The target is a Nudix hydrolase domain-containing protein from the Terrabacteria group.

Target sequence: MVVSAGLLLHRTGPSGPEVFLAHMGGPFWRNRPRAWSIPKGLVEAGEQPDATALREFAEEIGVPAPVGAADLTDLGEFRQASGKRVRVFAAAASGFSVDTVRSNTVRLELPRGSGRFVEVPEVDDARWVGVDQARELVVAGQVPALDALVALGS

Starting minibinder sequence: SLTPEEMLVKAIGFSKSLDQYADAVQEIVKALLREHGGDKEKSGEALKDLLLKHSDDMSPMQGFITLYAVADLLGKKPDDVPLN

In silico complex, binder last:
């Protein structure tokens, strides 16, 4: 069973709490409902989940996370329907903003063994979103992480 | 033996790399073709249905790799696969 780790940045916005989300890239997700995600990725061998969360944020968003490991609050693990587990770390980042996302593209050999490659960005947009709207936009398995963040701040 | 749907759910949850996931999708395509007597259109539509059903658990690239396989079976570009 694979484990991912993600970084859920939050701030106080003009209409209440906001979270920072990434839009999943590529032709499948372009017009899909619930195509927004907490920035996250697979925990690699020998890597701690908090380090994964910071590394994946930088890779997917294209700028370093505005926080370090000491700033993180561990919200725990959240299970998806497939059995995937996501460890989510929260951090306040009131001064952080991004004008343009420069996500890594992934180079894939498709078909496998063909010598033919395609390049697809993992993330094609990222922005602050009010928490109530975020519950409608994220992949369904991440909604409990948003609830955990709200419970923490109360 | 696993059904194509069970193979997909396992690939989503257990693949440690995108290459491993892409290999698993190739095996799912083979299984669907066997089920449908080699009919690419029926197999592509079946894989599309599985993609749509399980997309909530997919990473961005897992979604793309699966869509690419659907498109290949249907003889279309990924951008041209109807998703509704």
């Amino acid at each position: 069973m694979v484990v991912s780790a993600g970084l859920l940045l939050h701030r106080t916005g003009p209409s209440g709490p906001e979270v920072f989300l990434a839009h999943m890239g590529g032709p499948f997700w372009r017009n899909r409902p619930r195509a927004w995600s907490i920035p996250k990725g697979l925990v690699e061998a020998g890597e701690q989940p908090d380090a994964t969360a910071l590394r994946e944020f930088a890779e997917e968003i294209g700028v370093p996370a505005p926080v370090g490991a000491a700033d993180l609050t561990d919200l725990g693990e959240f299970r998806q329907a497939s059995g995937k587990r996501v460890r989510v770390f929260a951090a306040a980042a009131s001064g952080f903003s991004v004008d343009t996302v420069r996500s890594n593209t992934v180079r894939l050999e498709l078909p496998r063994g063909s010598g033919r490659f395609v390049e697809v960005p993992e993330v094609d947009d990222a922005r602050w979103v009010g928490v109530d709207q975020a519950r409608e936009l994220v992949v369904a398995g991440q909604v409990p992480a948003l609830d955990a963040l709200v419970a923490l701040g109360s | 033996s696993l059904t194509p749907e069970e193979m997909l759910v396992k690939a989503i949850g257990f693949s440690k790399s995108l290459d491993q996931y892409a290999d698993a999708v190739q095996e799912i395509v083979k299984a669907l073709l066997r089920e449908h007597g080699g009919d690419k259109e029926k197999s592509g539509e079946a894989l599309k249905d599985l993609l749509l059903k399980h997309s909530d658990d997919m990473s961005p690239m897992q979604g793309f790799i699966t869509l690419y396989a659907v498109a290949d079976l249907l003889g279309k570009k990924p951008d041209d696969v109807p998703l509704n």

All structures and outcomes here are computed, so each verdict reflects how a predicted interface scores and none comes from an experiment.

## Positions 19, 52 and 56

Problem: The starting binder is our first baseline. What happens with Asp19→His in its helix 2, plus Leu52→Ile and Asp56→Arg in helix 3?

Solution: The variant scores far below the baseline. Binder Asp19 originally forms a salt bridge with target Arg112, Leu52 rests against target Phe28, and Asp56 only grazes the target. Losing the acid at 19 may matter, but the variant cannot be placed reliably, and no single substitution can be blamed.

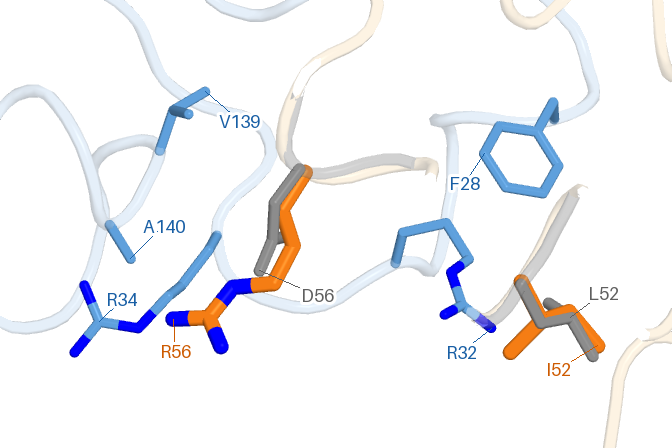
Asp56→Arg and Leu52→Ile, with old side chains in gray, new ones in orange, and target Phe28, Arg32, Arg34, Val139 and Ala140 in blue. Here and below, any dashes link polar atoms that lie close in one sampled model; the text counts only contacts that most of the models share.

## Position 15

Problem: How does the binder respond to a much larger loop residue, Ser15→Trp?

Solution: The modelled interface deteriorates. Serine brushes target Val2 and Leu42, while tryptophan brushes only Leu42, and binder Phe64 loses contact with target Leu108. The ring finds no real partner and may disturb packing elsewhere.

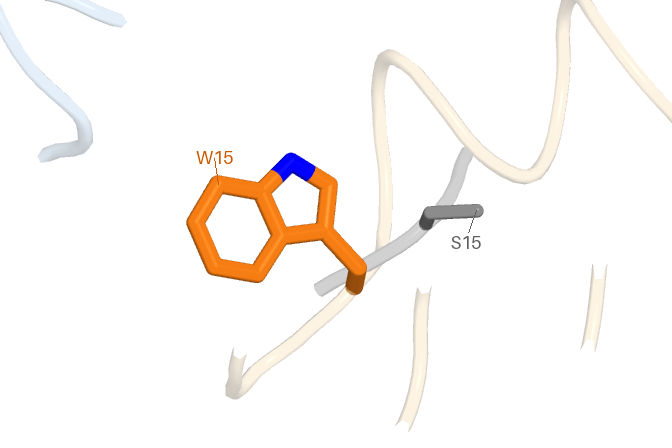
Ser15→Trp, with no target residue near enough to be drawn.

## Position 12

Problem: What does Ile12→Gln, a polar substitution in binder helix 1, do?

Solution: It scores far below the baseline. Isoleucine lies against target Ser82, whereas glutamine just reaches target Lys84. Binder Phe14 and Met58 also lose their packing against target Met1 and Trp29, and a backbone hydrogen bond from binder Asp57 to Lys84 disappears. A hydrophobic residue here may help seat several parts of the binder.

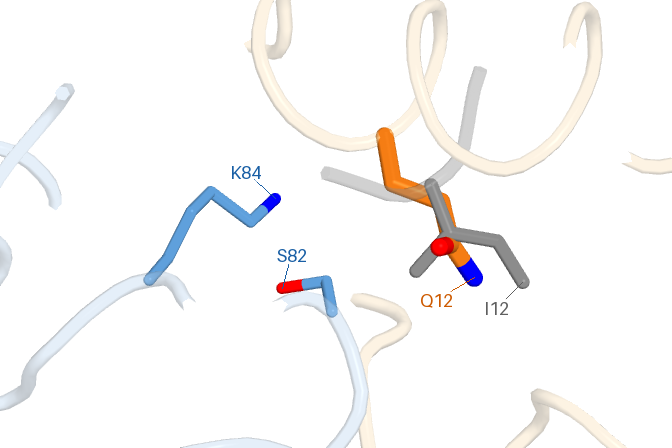
Ile12→Gln beside target Ser82 and Lys84.

## Positions 55, 61 and 79

Problem: Suppose the binder takes Ser55→Ile in helix 3, Met61→Phe in helix 4 and Asp79→Leu in a loop. What would you expect?

Solution: The modelled interface deteriorates sharply. In the baseline, Ser55 meets target Phe28 and Trp29, Met61 meets target Val106, Val120 and Glu122, and Asp79 pairs with target Arg30. Crowding or the missing salt bridge could be responsible, but the variant has no dependable bound arrangement to examine.

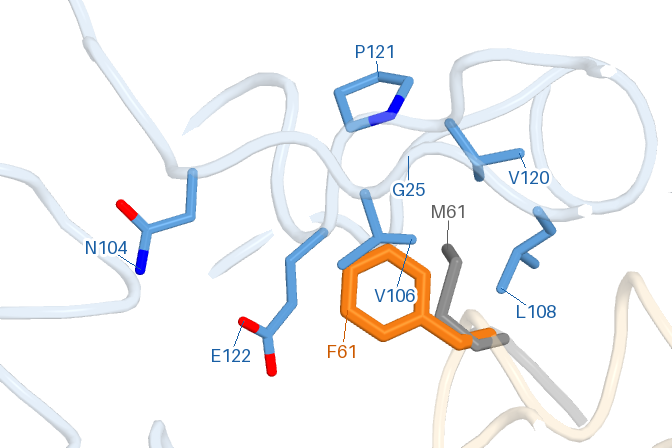
Met61→Phe among target Val106, Leu108, Val120 and Glu122.

## Positions 9, 19 and 57

Problem: How do Val9→Ala, Asp19→Leu and Asp57→Glu, one in each of the binder's first three helices, fare together?

Solution: They score far below the baseline. Ala9 loses valine's contact with target Ser82, and Leu19 cannot form the salt bridge to target Arg112. Glu57 keeps a hydrogen bond to target Ala81 but loses those to target Gln80, Ser82 and Lys84. Any of these losses could contribute.

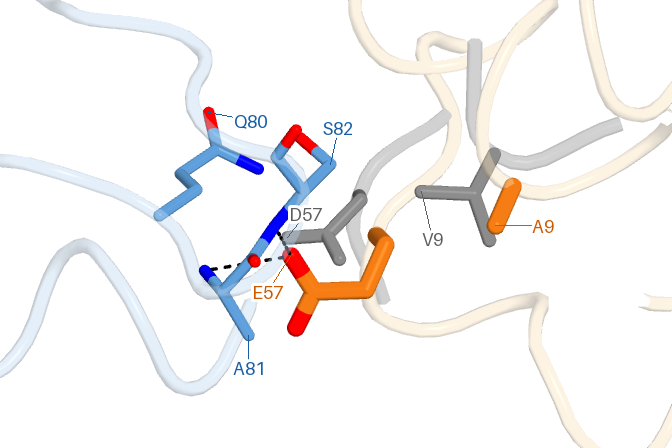
Asp57→Glu and Val9→Ala near target Gln80, Ala81 and Ser82.

## Position 57

Problem: What if Asp57→Ser, in binder helix 3, is the only substitution?

Solution: The variant scores about level with the baseline, which stays. Serine still touches target Ser82 and hydrogen-bonds to its backbone, but gives up the links to target Gln80, Ala81 and Lys84. Aspartate's elaborate network apparently adds little over what a small polar residue provides.

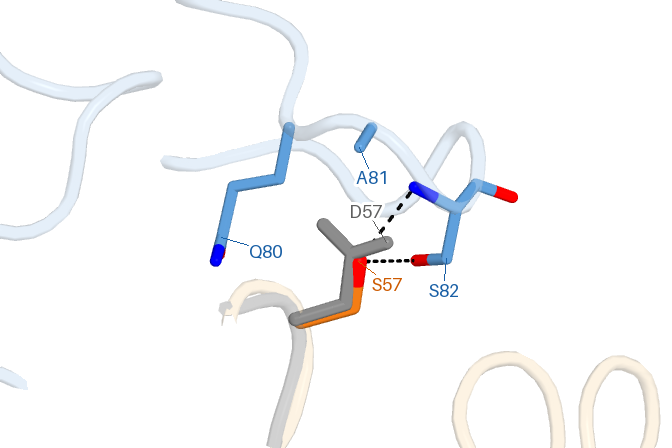
Asp57→Ser with target Gln80, Ala81 and Ser82.

## Position 60

Problem: What follows from Pro60→Ala, near the start of binder helix 4?

Solution: The modelled interface improves, and this variant becomes the baseline. Both residues sit against target Met24 and hydrogen-bond through their backbone to target Trp29, so the contacts do not explain the gain. Perhaps the smaller alanine fits more easily.

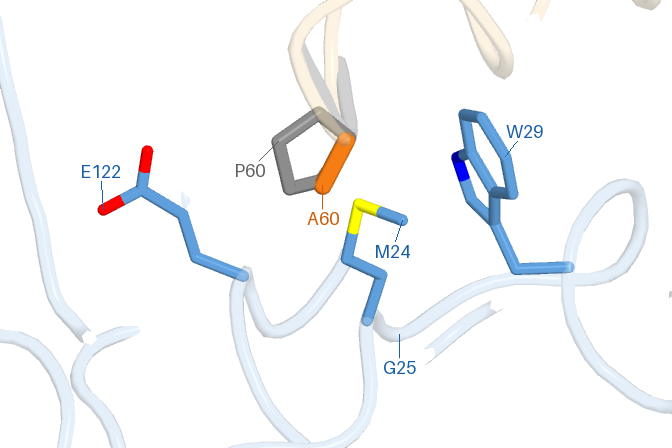
Pro60→Ala beside target Met24, Gly25, Trp29 and Glu122.

## Position 63

Problem: One turn along the same helix, what does Gly63→Trp do?

Solution: The variant falls far below the baseline. Glycine lies just within reach of target Phe28 and Trp29, and with tryptophan the prediction finds no convincing placement for the binder. Having no side chain here probably leaves room for the target's rings.

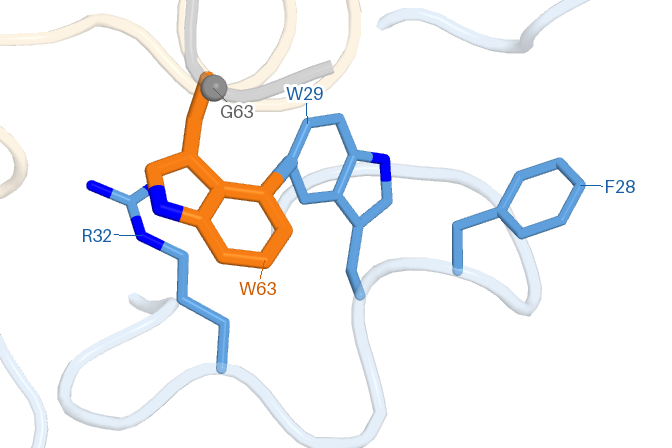
Gly63→Trp with target Phe28, Trp29 and Arg32.

## Position 67

Problem: Leu67→Lys puts a positive charge on binder helix 4. Which way does the result go?

Solution: The modelled interface deteriorates greatly. Leucine covers target Pro27 and Phe28. Lysine still touches Phe28 but trades the Pro27 packing for a hydrogen bond to its backbone, while binder Leu52 loses contact with Phe28. The new bond seems poor compensation for nonpolar cover on these rings.

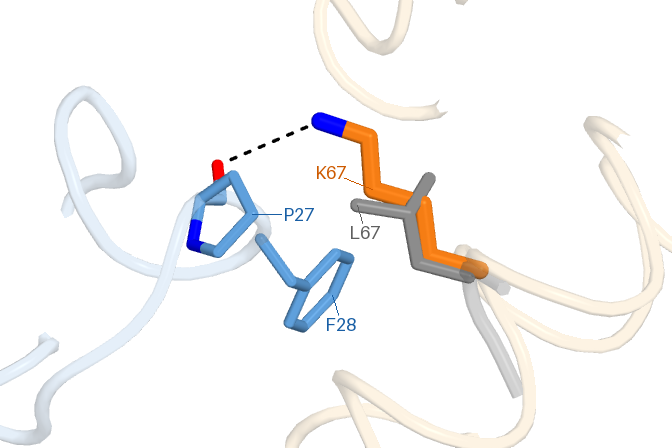
Leu67→Lys next to target Pro27 and Phe28.

## Position 58

Problem: And what about Met58→Arg, in the loop between binder helices 3 and 4?

Solution: This scores far below the baseline. Methionine only skims target Met24, Trp29 and Lys84 in the current model, and arginine skims the first two. However, the backbone hydrogen bond to Trp29 moves from binder Ala60 to Ser59, and binder Leu52 leaves target Phe28, suggesting an unfavorable shift around the aromatic pair.

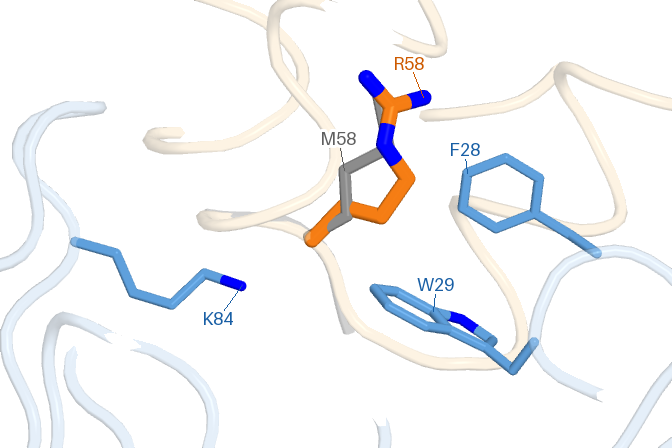
Met58→Arg near target Phe28, Trp29 and Lys84.

## Positions 18, 68 and 72

Problem: Combine Leu18→Asn in binder helix 2 with Tyr68→Phe and Asp72→Glu in helix 4. Where does this variant land?

Solution: It scores above the baseline, and all three substitutions are carried forward. Asn18 keeps leucine's contact with target Leu108. Phe68 loses tyrosine's hydrogen bond to the backbone of target Leu110, but still rests on that residue and adds target Pro111. Glu72 grazes target Pro111 and Arg116, where the shorter aspartate has no steady partner. The credit cannot be assigned to any one change.

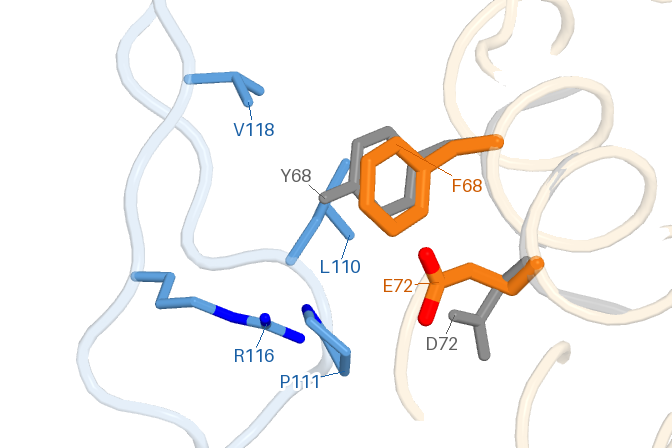
Tyr68→Phe and Asp72→Glu with target Leu110, Pro111, Arg116 and Val118.

## Positions 14, 26 and 58

Problem: What comes of Phe14→Met in binder helix 1, Gln26→Trp in helix 2 and Met58→Trp in the loop before helix 4?

Solution: The modelled interface deteriorates severely. Positions 14 and 58 keep their contacts with target Met1 and Trp29. Trp26 moves onto target Pro111, giving up glutamine's packing and hydrogen bond with target Arg112. Binder Leu52 and Ser55 also lose contact with target Phe28 and Trp29, respectively. Added bulk may unsettle the fit, though the three effects cannot be separated.

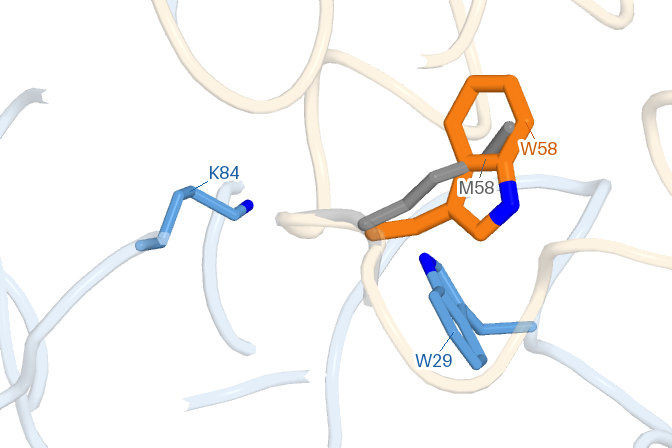
Met58→Trp beside target Trp29 and Lys84.

## Position 60 again

Problem: How does a larger hydrophobic residue, Ala60→Leu, compare in binder helix 4?

Solution: It scores far below the baseline. Leucine keeps alanine's contacts and adds packing against target Trp29 and Glu122, so extra contact is no guarantee of a gain. Since alanine outscores both proline and leucine, this site probably has room for only a small side chain.

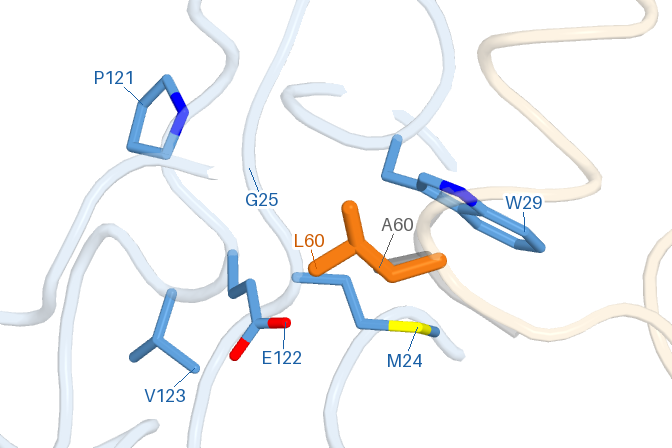
Ala60→Leu among target Met24, Gly25, Trp29 and Glu122.

## Position 64

Problem: Phe64→Asn exchanges an aromatic ring in binder helix 4 for a small amide. What is your prediction?

Solution: The modelled interface improves, giving a new baseline. Phenylalanine touches target Pro27, Leu108, Leu110, Val118 and Val120. Asparagine instead lies against target Gly26 and hydrogen-bonds to the backbone of target Gly25 and Phe28. Meanwhile binder Phe68 leaves target Pro111 and picks up Pro27 and Val118. The likely benefit is that the amide satisfies backbone groups while a neighboring ring takes over some of the hydrophobic surface.

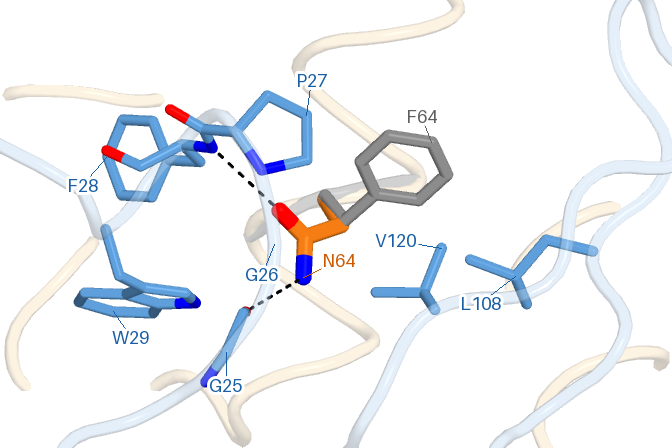
Phe64→Asn with target Gly25, Gly26, Pro27, Phe28, Leu108 and Val120.

## Position 68

Problem: What does restoring the hydroxyl in binder helix 4, Phe68→Tyr, do now?

Solution: The variant scores much the same, so the baseline keeps Phe68. Tyrosine holds on to target Leu110 and Val118 but not Pro27 or Val120, and its earlier hydrogen bond does not return. Either ring seems adequate alongside binder Asn64.

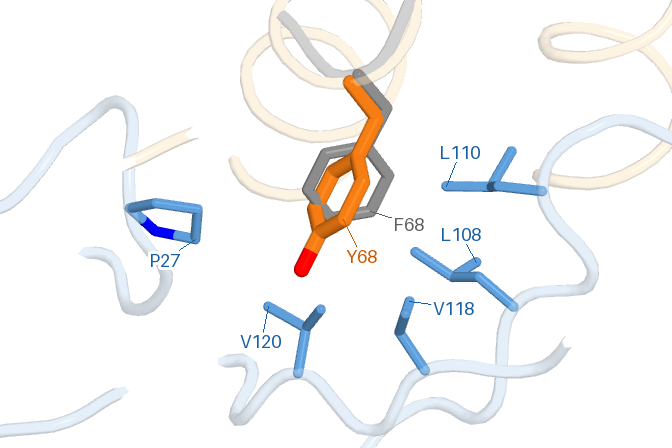
Phe68→Tyr near target Pro27, Leu110, Val118 and Val120.

## Position 13

Problem: What happens when Gly13→Leu adds a side chain to binder helix 1?

Solution: The modelled interface holds about steady, and the baseline retains glycine. Leucine preserves the backbone hydrogen bond with target Val2 and adds packing against target Met1, Ser82, Gly83 and Lys84. But binder Val9 and Ile12 lose Ser82, and binder Gln62 loses its hydrogen bond to Lys84. Gains and losses appear to cancel.

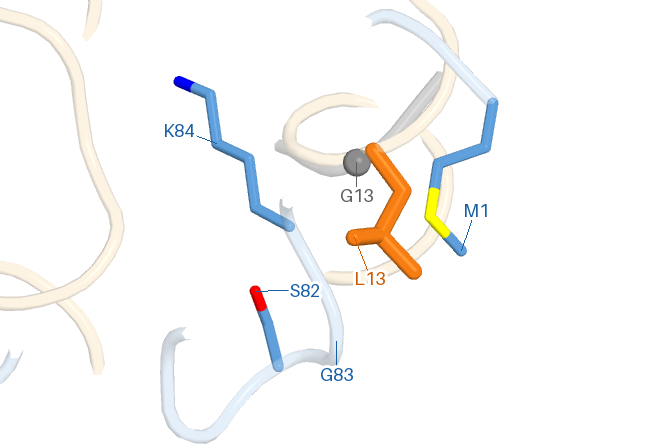
Gly13→Leu beside target Met1, Ser82, Gly83 and Lys84.

## What the predictions favor

The best design overall is the Phe64→Asn variant, which also carries Leu18→Asn, Pro60→Ala, Tyr68→Phe and Asp72→Glu. It scores far above the starting binder, and its interface is predicted with confidence.

Final sequence: SLTPEEMLVKAIGFSKSNDQYADAVQEIVKALLREHGGDKEKSGEALKDLLLKHSDDMSAMQGNITLFAVAELLGKKPDDVPLN

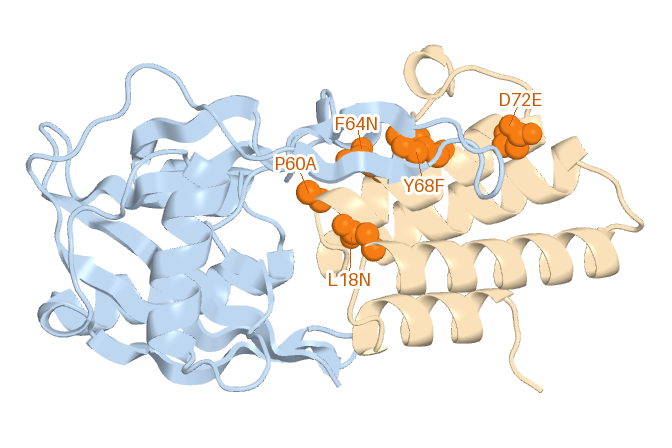
The whole final complex, with the target pale blue, the binder pale orange and side chains that differ from the start as orange spheres.

The predictions favor a close fit around the target's stretch from Met24 to Trp29. On the binder, that means a small alanine at 60, glycine at 63, and asparagine at 64 to bond with the target backbone. Leucines at 51, 52, 67 and 83 surround target Phe28, with Ser55 alongside. Binder Met61, Ile65 and an aromatic ring at 68 cover the hydrophobic surface of target Val106, Leu108, Leu110, Val118 and Val120.

Around this center, the best model keeps binder Ile12 against target Ser82, acids at 19 and 23 facing target Arg112, and an acid at 79 facing target Arg30, although no variant tests those salt bridges alone. Binder position 57 accepts aspartate or serine, and 13 accepts glycine or leucine. The substitutions tried argue against bulk at binder positions 15, 60 and 63, a polar residue at 12, and positive charge at 58 or 67.